# Mutating a nanobody against an EfeO-type cupredoxin-like domain

The starting design is a 120-residue nanobody set against the loops of its target, an EfeO-type cupredoxin-like domain-containing protein from Bacteria candidate phyla.

Target sequence: MNNQEGTIIEISGFKYNPSQLTVKPGETITVINNDLVGHTLTNDSGLFDTGLISNKNKVTFTAPENPGEYPFHCTPHPFMKGALTVQ

Starting nanobody: EVQLVESGGGLVQAGGSLRLSCAASGFIFSLNSMYWYRQAPGKEREWVAAIIPRGETIYADSVKGRFTISRDNSKNTVYLQMNSLKPEDTAVYYCNVVILLPGGRFETYWGQGTQVTVSS

Computed backbone of the complex, before any changes:
Amino acid sequence: MNNQEGTIIEISGFKYNPSQLTVKPGETITVINNDLVGHTLTNDSGLFDTGLISNKNKVTFTAPENPGEYPFHCTPHPFMKGALTVQ
Amino acid sequence: EVQLVESGGGLVQAGGSLRLSCAASGFIFSLNSMYWYRQAPGKEREWVAAIIPRGETIYADSVKGRFTISRDNSKNTVYLQMNSLKPEDTAVYYCNVVILLPGGRFETYWGQGTQVTVSS
């Protein structure tokens, strides 16, 4: 439902916002880090990984082509969790 | 050698308070985020709270407004003030640090834990 840009995930307070989201295959996803501490968005199975996103920076990645659920976490902060549903 | 030693656990009635301490050594305490986790019998260990070097604090939803994490860099100690305790807070509480290494690797250290038991 993004009329101007692709899907955006914001990181703040050691949380992904949103932490659960549904996207189309191949959709571009932008991850923005609003925390002073660096974070990653890393798929639990290694299929995508933003690498370290420093304060006030953003990174994009492409959603997998195969439909399914793709849980993700922050590598240095594994209690930060979310899931990407591709359908 | 990194060491984390928790203390301050005990038996307390519901609605009561406890203050946990974690004495840390073997790393540069003031430069590292510190974490509290807990583990109830038969359950997975769950994150409770975090404090970053600059003092910002973050809490799991289940403890917000009741628990306060703090640190004293002069004593290499992190604290967890637990107020309005509930039977559901009964668990072993663990102090934790994650130390970033070159090459994107991490070392994770845990204390031995301290038991908190909240009776109804």

In CDR2, the binder's I52 rests on target F14 and V37, I58 on F14, and R54 on L36. Binder Y35 in CDR1 lies against target H77 and F79, framework W47 against F79, and F106 in CDR3 against T75 and P76. Residues are numbered sequentially along each chain, not by an antibody scheme.

All structures and outcomes here are computed predictions, not measurements. Each variant is compared with the baseline, the best design up to that point, and mutations are always in the binder.

## 1. L100Y

Problem: What does tyrosine in place of leucine, L100Y, do in CDR3?

Solution: Predicted affinity rises, and this variant becomes the baseline. L100 has no stable contact, whereas Y100 packs against target V37, G38 and L52 and hydrogen-bonds to H77 and the G38 backbone. The pose shifts, and binder I52 leaves target V37. A ring tipped with a hydroxyl probably suits this patch of greasy side chains and polar partners.

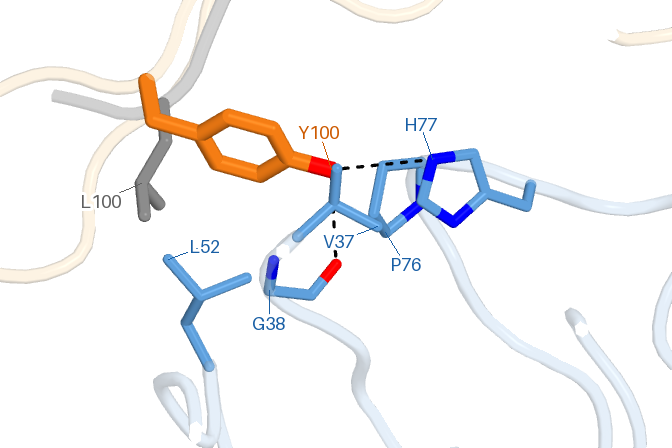
L100Y near target V37, G38, L52 and H77, with the old binder laid onto the new pose, the old side chain gray, the new one orange and target residues blue. These views use one predicted model apiece and draw its polar contacts as dashes; the text follows the consensus of the predictions, so the two can differ.

## 2. I28T and Y100L

Problem: How does I28T in CDR1 fare alongside a return to leucine, Y100L?

Solution: The variant is predicted to bind much worse, and it has no reliable pose. Binder I28 has no lasting target contact in the baseline, so losing the packing and hydrogen bonds of Y100 is the likelier cause, though the paired mutations cannot be separated.

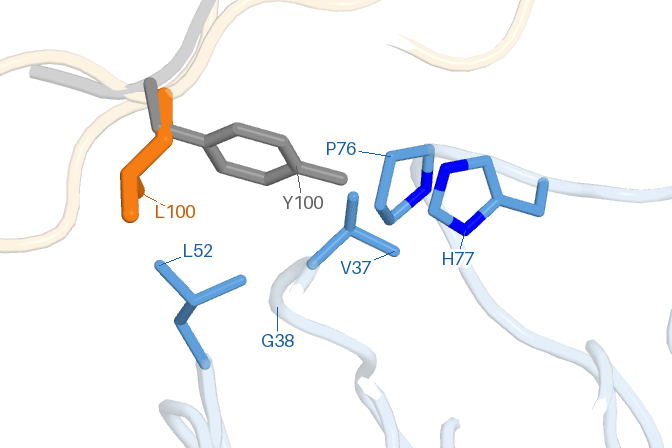
Y100L beside target V37, G38, L52 and H77.

## 3. I58L

Problem: Does the isomer swap I58L in CDR2 matter?

Solution: Predicted binding is essentially unchanged, so I58 stays. Both side chains lie against target F14, which suggests that this hydrophobic contact tolerates different branching.

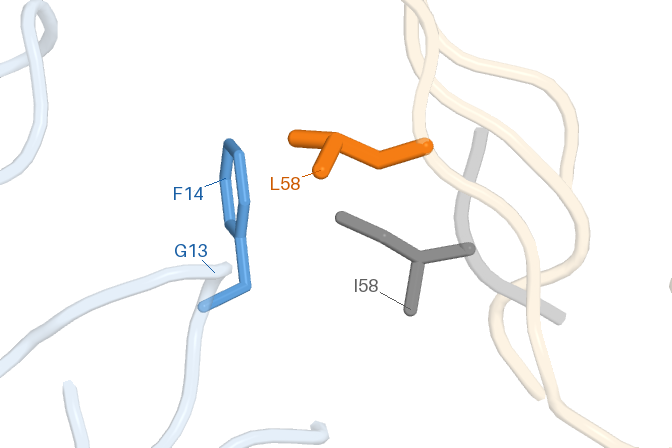
I58L next to target G13 and F14.

## 4. Y100I

Problem: What follows from Y100I, a branched aliphatic residue in CDR3?

Solution: Predicted affinity falls sharply. The model cannot place this variant with confidence. Isoleucine has neither tyrosine's flat ring nor a hydroxyl for target G38 and H77, so hydrophobicity alone appears insufficient here.

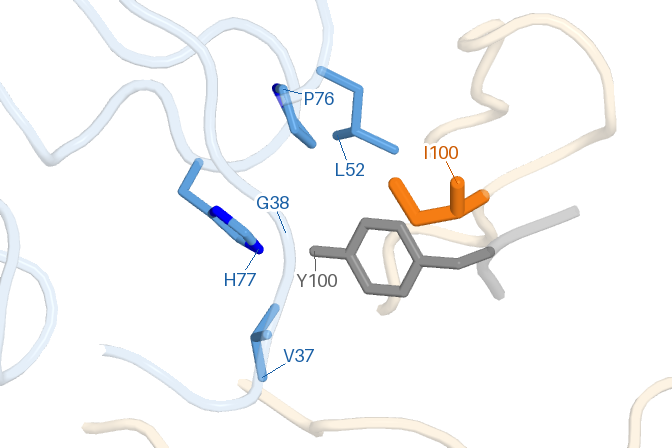
Y100I with target V37, G38, L52 and H77.

## 5. S33R

Problem: How does the design respond to S33R in CDR1?

Solution: It becomes a far poorer predicted binder. S33 only grazes target F14 and V37, and with arginine no dependable pose emerges. A long, charged side chain may find no room beside these nonpolar residues.

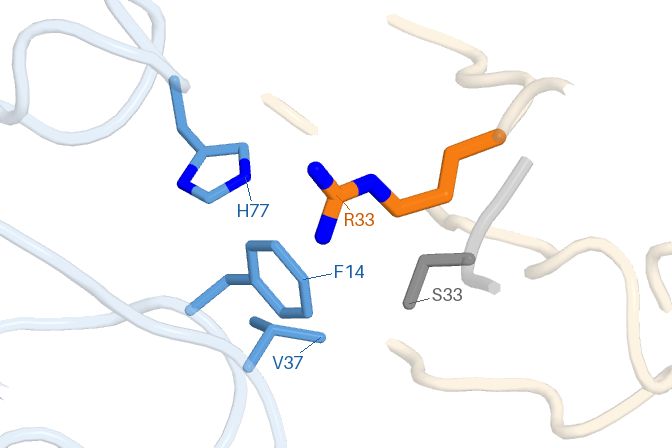
S33R near target F14, V37 and H77.

## 6. Y100W

Problem: What happens with a larger aromatic ring in CDR3, Y100W?

Solution: The variant underperforms in silico, and its pose is uncertain. Tryptophan keeps a flat surface, but it is wider and carries its hydrogen-bond donor in a different place. It probably cannot reproduce tyrosine's fit against target G38 and H77.

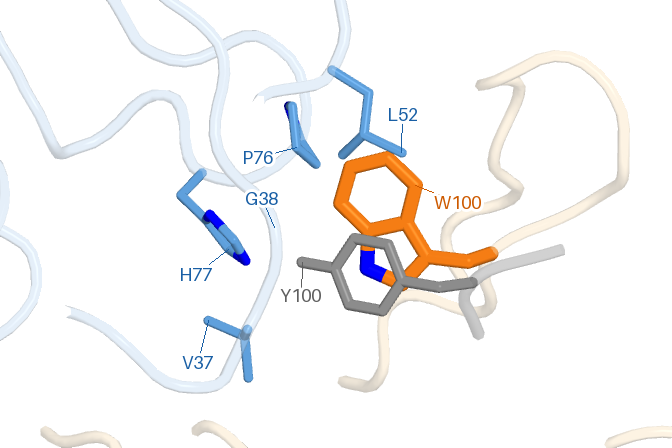
Y100W alongside target V37, G38, L52 and H77.

## 7. R54V and G104E

Problem: What is the joint effect of R54V in CDR2 and G104E in CDR3?

Solution: Predicted binding holds about level, and neither mutation is kept. Binder R54 by now only brushes target L36, and valine makes no stable contact. E104 packs against target L52, which glycine hardly reaches. The changes may both be minor, or they may cancel.

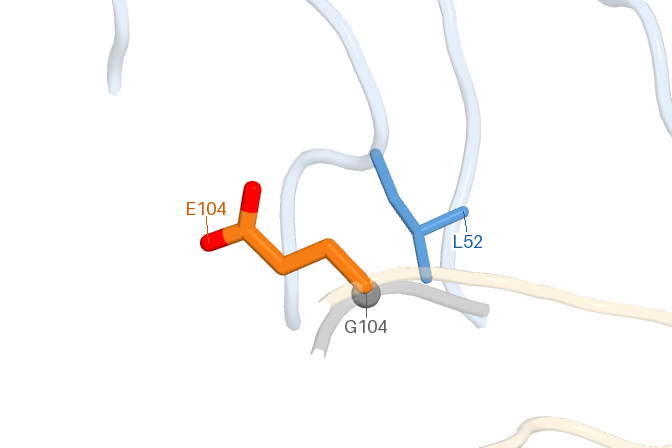
G104E next to target L52.

## 8. R105F

Problem: What comes of trading charge for a ring in CDR3, R105F?

Solution: Predicted affinity hardly moves, so R105 remains. Arginine just skims target L52, and phenylalanine finds no lasting partner. A hydrophobic ring presumably offers little unless it lies against the target.

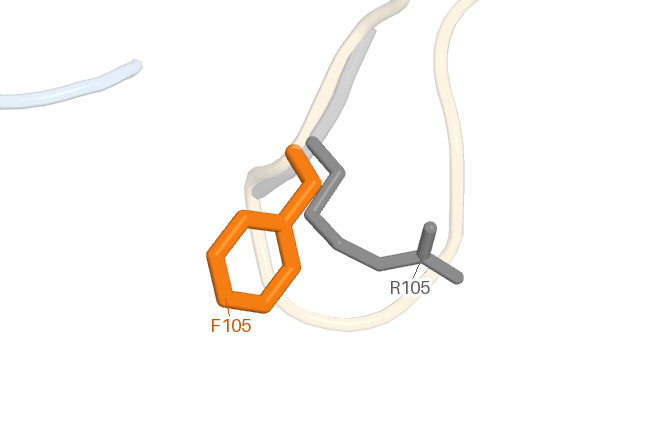
R105F, with no target residue close enough to be drawn.

## 9. R105M

Problem: How does a flexible, uncharged side chain do there, in R105M?

Solution: This variant is predicted to bind about as well as the baseline and is not kept. Methionine gives up the faint contact with target L52 and gains none, suggesting that arginine's charge contributes little.

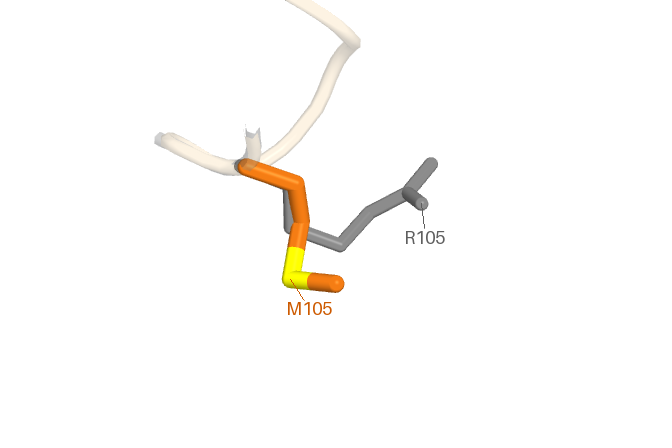
R105M, with no target residue within drawing range.

## 10. I52Y

Problem: What does I52Y change in CDR2?

Solution: Predicted binding is improved, and Y52 joins Y100 in the baseline. Isoleucine packs only on target F14. Tyrosine keeps that contact, extends to target D35 and L36, and hydrogen-bonds to D35. The gain probably comes from a ring that covers nonpolar surface while carrying a polar tip to the aspartate.

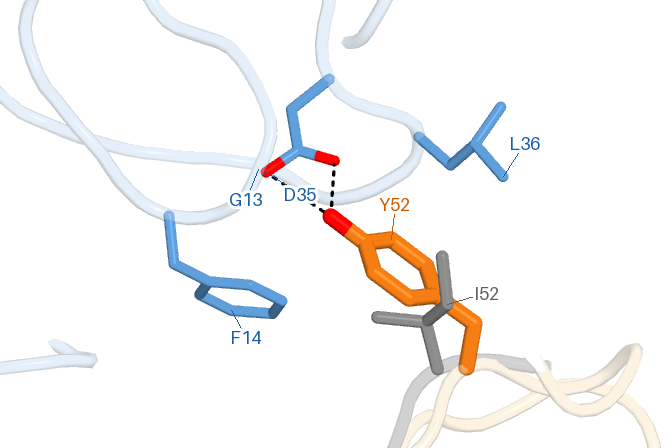
I52Y among target G13, F14, D35 and L36.

## 11. Y52K and R105P

Problem: How do Y52K in CDR2 and R105P in CDR3 perform together?

Solution: Predicted affinity drops steeply, and no trustworthy pose remains. Lysine could in principle pair with target D35, but it lacks the ring that lies on F14 and L36. Proline replaces an arginine that scarcely meets target L52, yet it could distort the CDR3 backbone. Either mutation, or both, may be responsible.

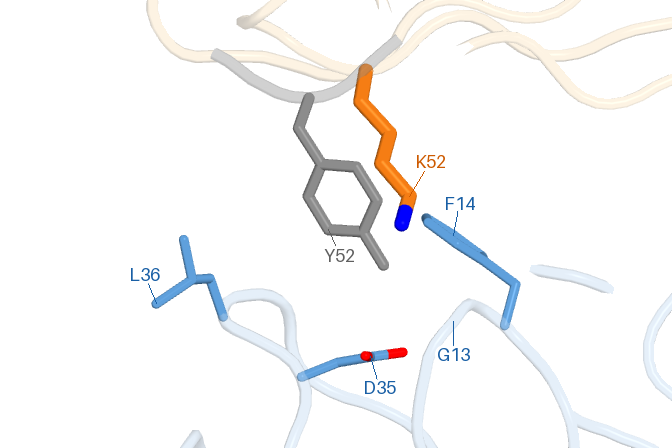
Y52K near target G13, F14, D35 and L36.

## 12. Y52W

Problem: What is the result of enlarging the CDR2 ring with Y52W?

Solution: The variant is a much poorer predicted binder. Tryptophan still meets target F14 but loses the packing on D35 and L36 and the hydrogen bond to D35. Tyrosine's shape and hydroxyl seem to matter more than aromatic bulk.

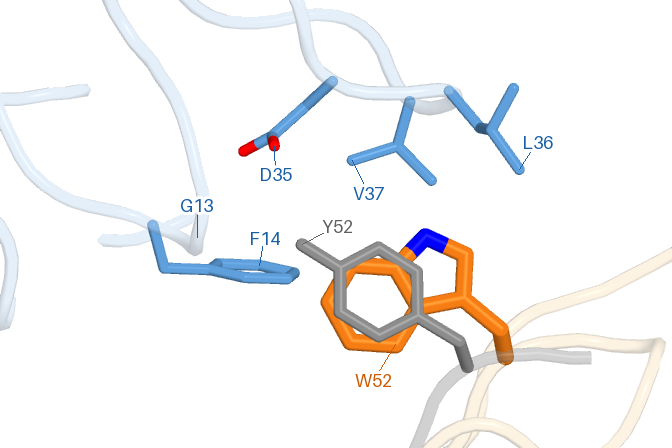
Y52W with target G13, F14, D35, L36 and V37.

## 13. R105K

Problem: Does exchanging one positive residue for another, R105K, make a difference in CDR3?

Solution: Predicted binding stays much the same, and the baseline stands. Lysine, like arginine, makes only glancing contact with target L52, as fits a position at the edge of the interface.

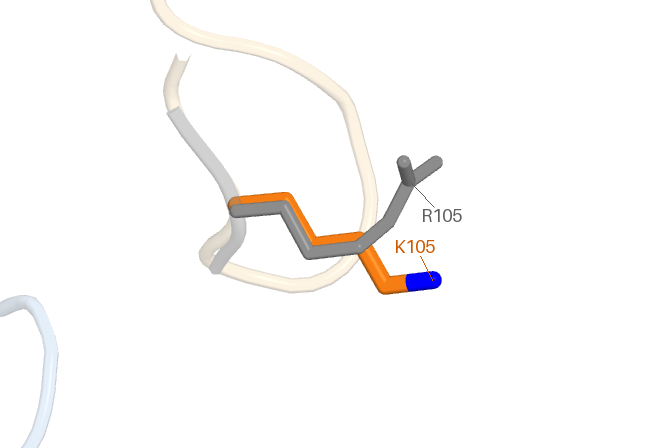
R105K, with no target residue near enough to show.

## 14. Y100R

Problem: What does a positive charge from Y100R do in CDR3?

Solution: Predicted binding is greatly reduced, and the binder has no well-defined placement. Arginine can donate hydrogen bonds, but its flexible, charged side chain is probably a poor match for target V37 and L52. Like leucine, isoleucine and tryptophan, it lacks tyrosine's pairing of ring and hydroxyl.

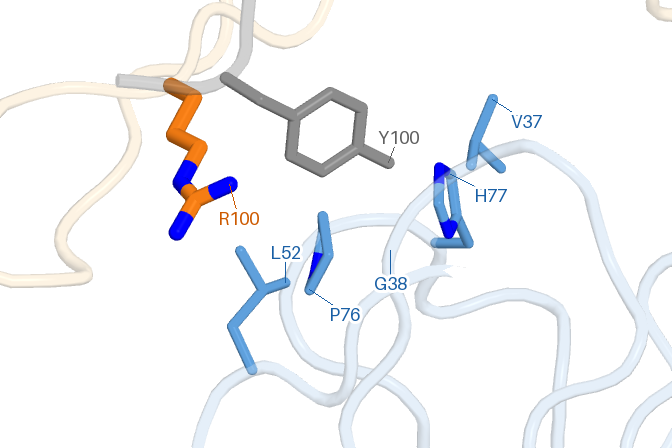
Y100R beside target V37, G38, L52 and H77.

## 15. I58N

Problem: How does a polar amide in CDR2, I58N, compare?

Solution: It is predicted to bind worse. In this baseline, I58 packs on target G13 and F14, while asparagine retains only F14. Since leucine is tolerated with F14 alone, the likelier cost is placing a polar group against that nonpolar ring.

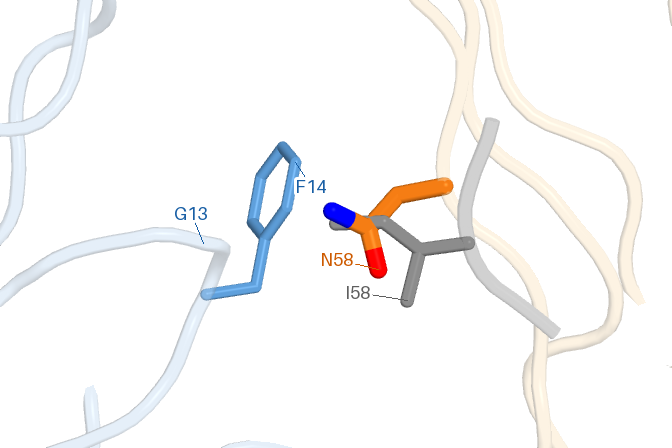
I58N next to target G13 and F14.

## 16. S33N

Problem: What about a modest enlargement in CDR1, S33N?

Solution: The variant underperforms by a wide margin in silico, with no credible pose. Serine's slight contact with target V37 does not explain so large a loss. Together with S33R, the result hints that this position has little room for larger polar side chains.

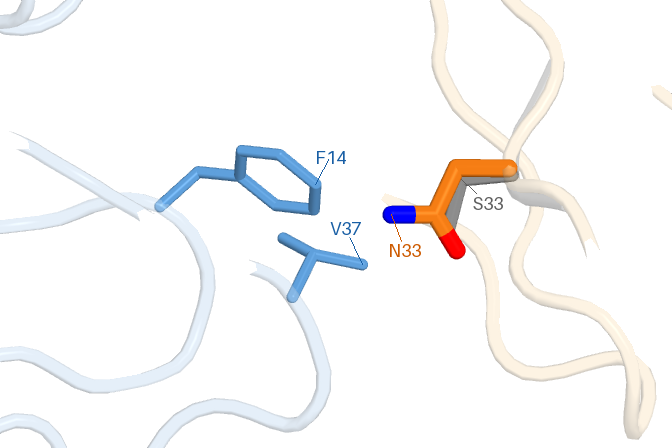
S33N near target F14 and V37, with the variant laid onto the earlier design's pose.

## 17. I58V and F106W

Problem: What happens when I58V in CDR2 accompanies F106W in CDR3?

Solution: The pair outperforms the baseline in silico, and both mutations are carried forward. V58 stays on target F14 but no longer reaches G13. W106 keeps phenylalanine's contacts with target T75 and P76 and adds T40 and L52. The broader ring is a plausible source of the gain, but neither mutation is tested alone.

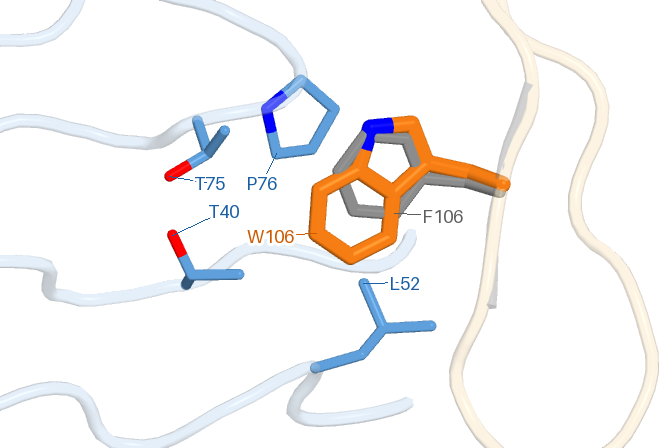
F106W with target T40, L52, T75 and P76.

## 18. L31Y and Y35L

Problem: How do L31Y and Y35L, both in CDR1, affect the design?

Solution: Predicted affinity is about the same, and neither is adopted. Binder position 31 has no steady contact with either residue. Binder Y35 now packs on target F14 and H77 and hydrogen-bonds to H77, whereas leucine packs on F79 instead. The new contact may offset those lost, so this hydrogen bond looks dispensable, at least alongside L31Y.

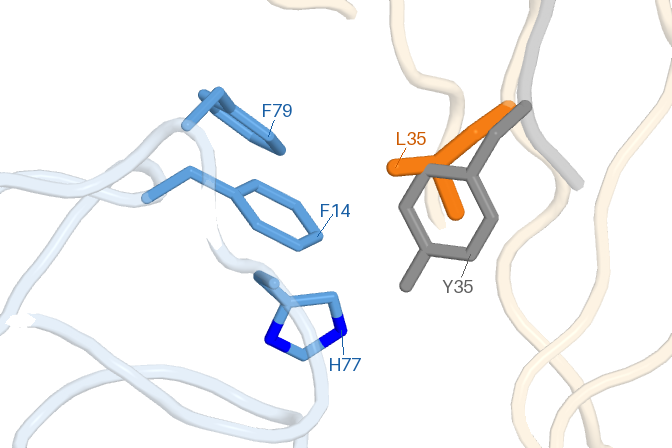
Y35L near target F14, H77 and F79.

## 19. Y52V

Problem: What does a small, branched residue in CDR2, Y52V, do?

Solution: Predicted affinity falls a long way. Valine keeps target F14 but loses D35, including the hydrogen bond, and L36. Binder V98 in CDR3 also comes away from target P76, which suggests that Y52 helps seat the wider interface.

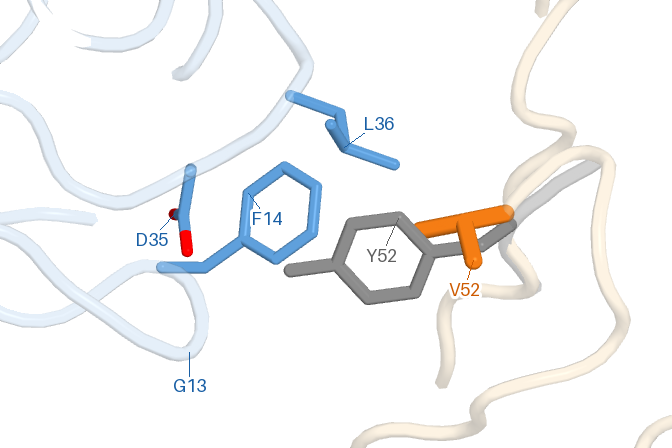
Y52V beside target G13, F14, D35 and L36.

## The final design and what the target favors

The best design is variant 17, which carries I52Y, I58V, L100Y and F106W. It is predicted to bind far better than the start, and its interface is modelled with confidence.

Final nanobody: EVQLVESGGGLVQAGGSLRLSCAASGFIFSLNSMYWYRQAPGKEREWVAAIYPRGETVYADSVKGRFTISRDNSKNTVYLQMNSLKPEDTAVYYCNVVIYLPGGRWETYWGQGTQVTVSS

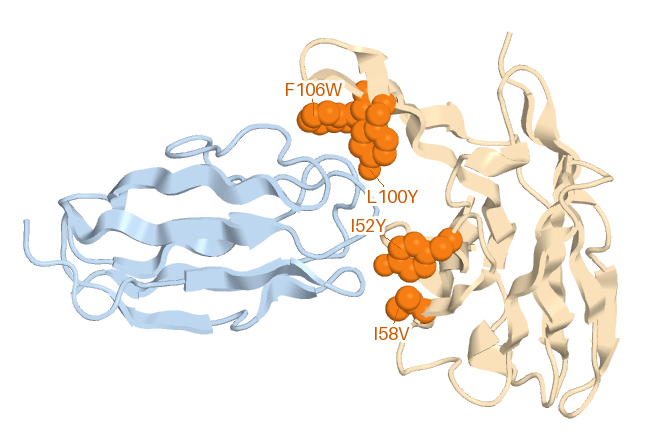
The whole final complex, with the target pale blue, the binder pale orange and side chains that differ from the start as orange spheres.

The predictions favor tyrosine at binder positions 100 and 52, where each combines packing with hydrogen bonding. Y100 covers target V37, G38 and L52 and bonds to H77 and the G38 backbone. Y52 covers target F14, D35 and L36 and bonds to D35.

Around these anchors, the models favor nonpolar packing. Binder position 58 suits an aliphatic residue against target F14, and tryptophan at 106, tested only with V58, spans target T40, L52, T75 and P76. Binder A50 adds to the cover on F14, V98 meets P76, and framework Y37 and W47 meet F79. Binder Y35 contacts F14 and H77 but appears replaceable, while position 105 accepts lysine, methionine or phenylalanine without predicted benefit.

The predictions argue against enlarging binder S33 to arginine or asparagine, putting a polar amide at 58, and exchanging either anchoring tyrosine for an aliphatic residue, a charged one or even tryptophan.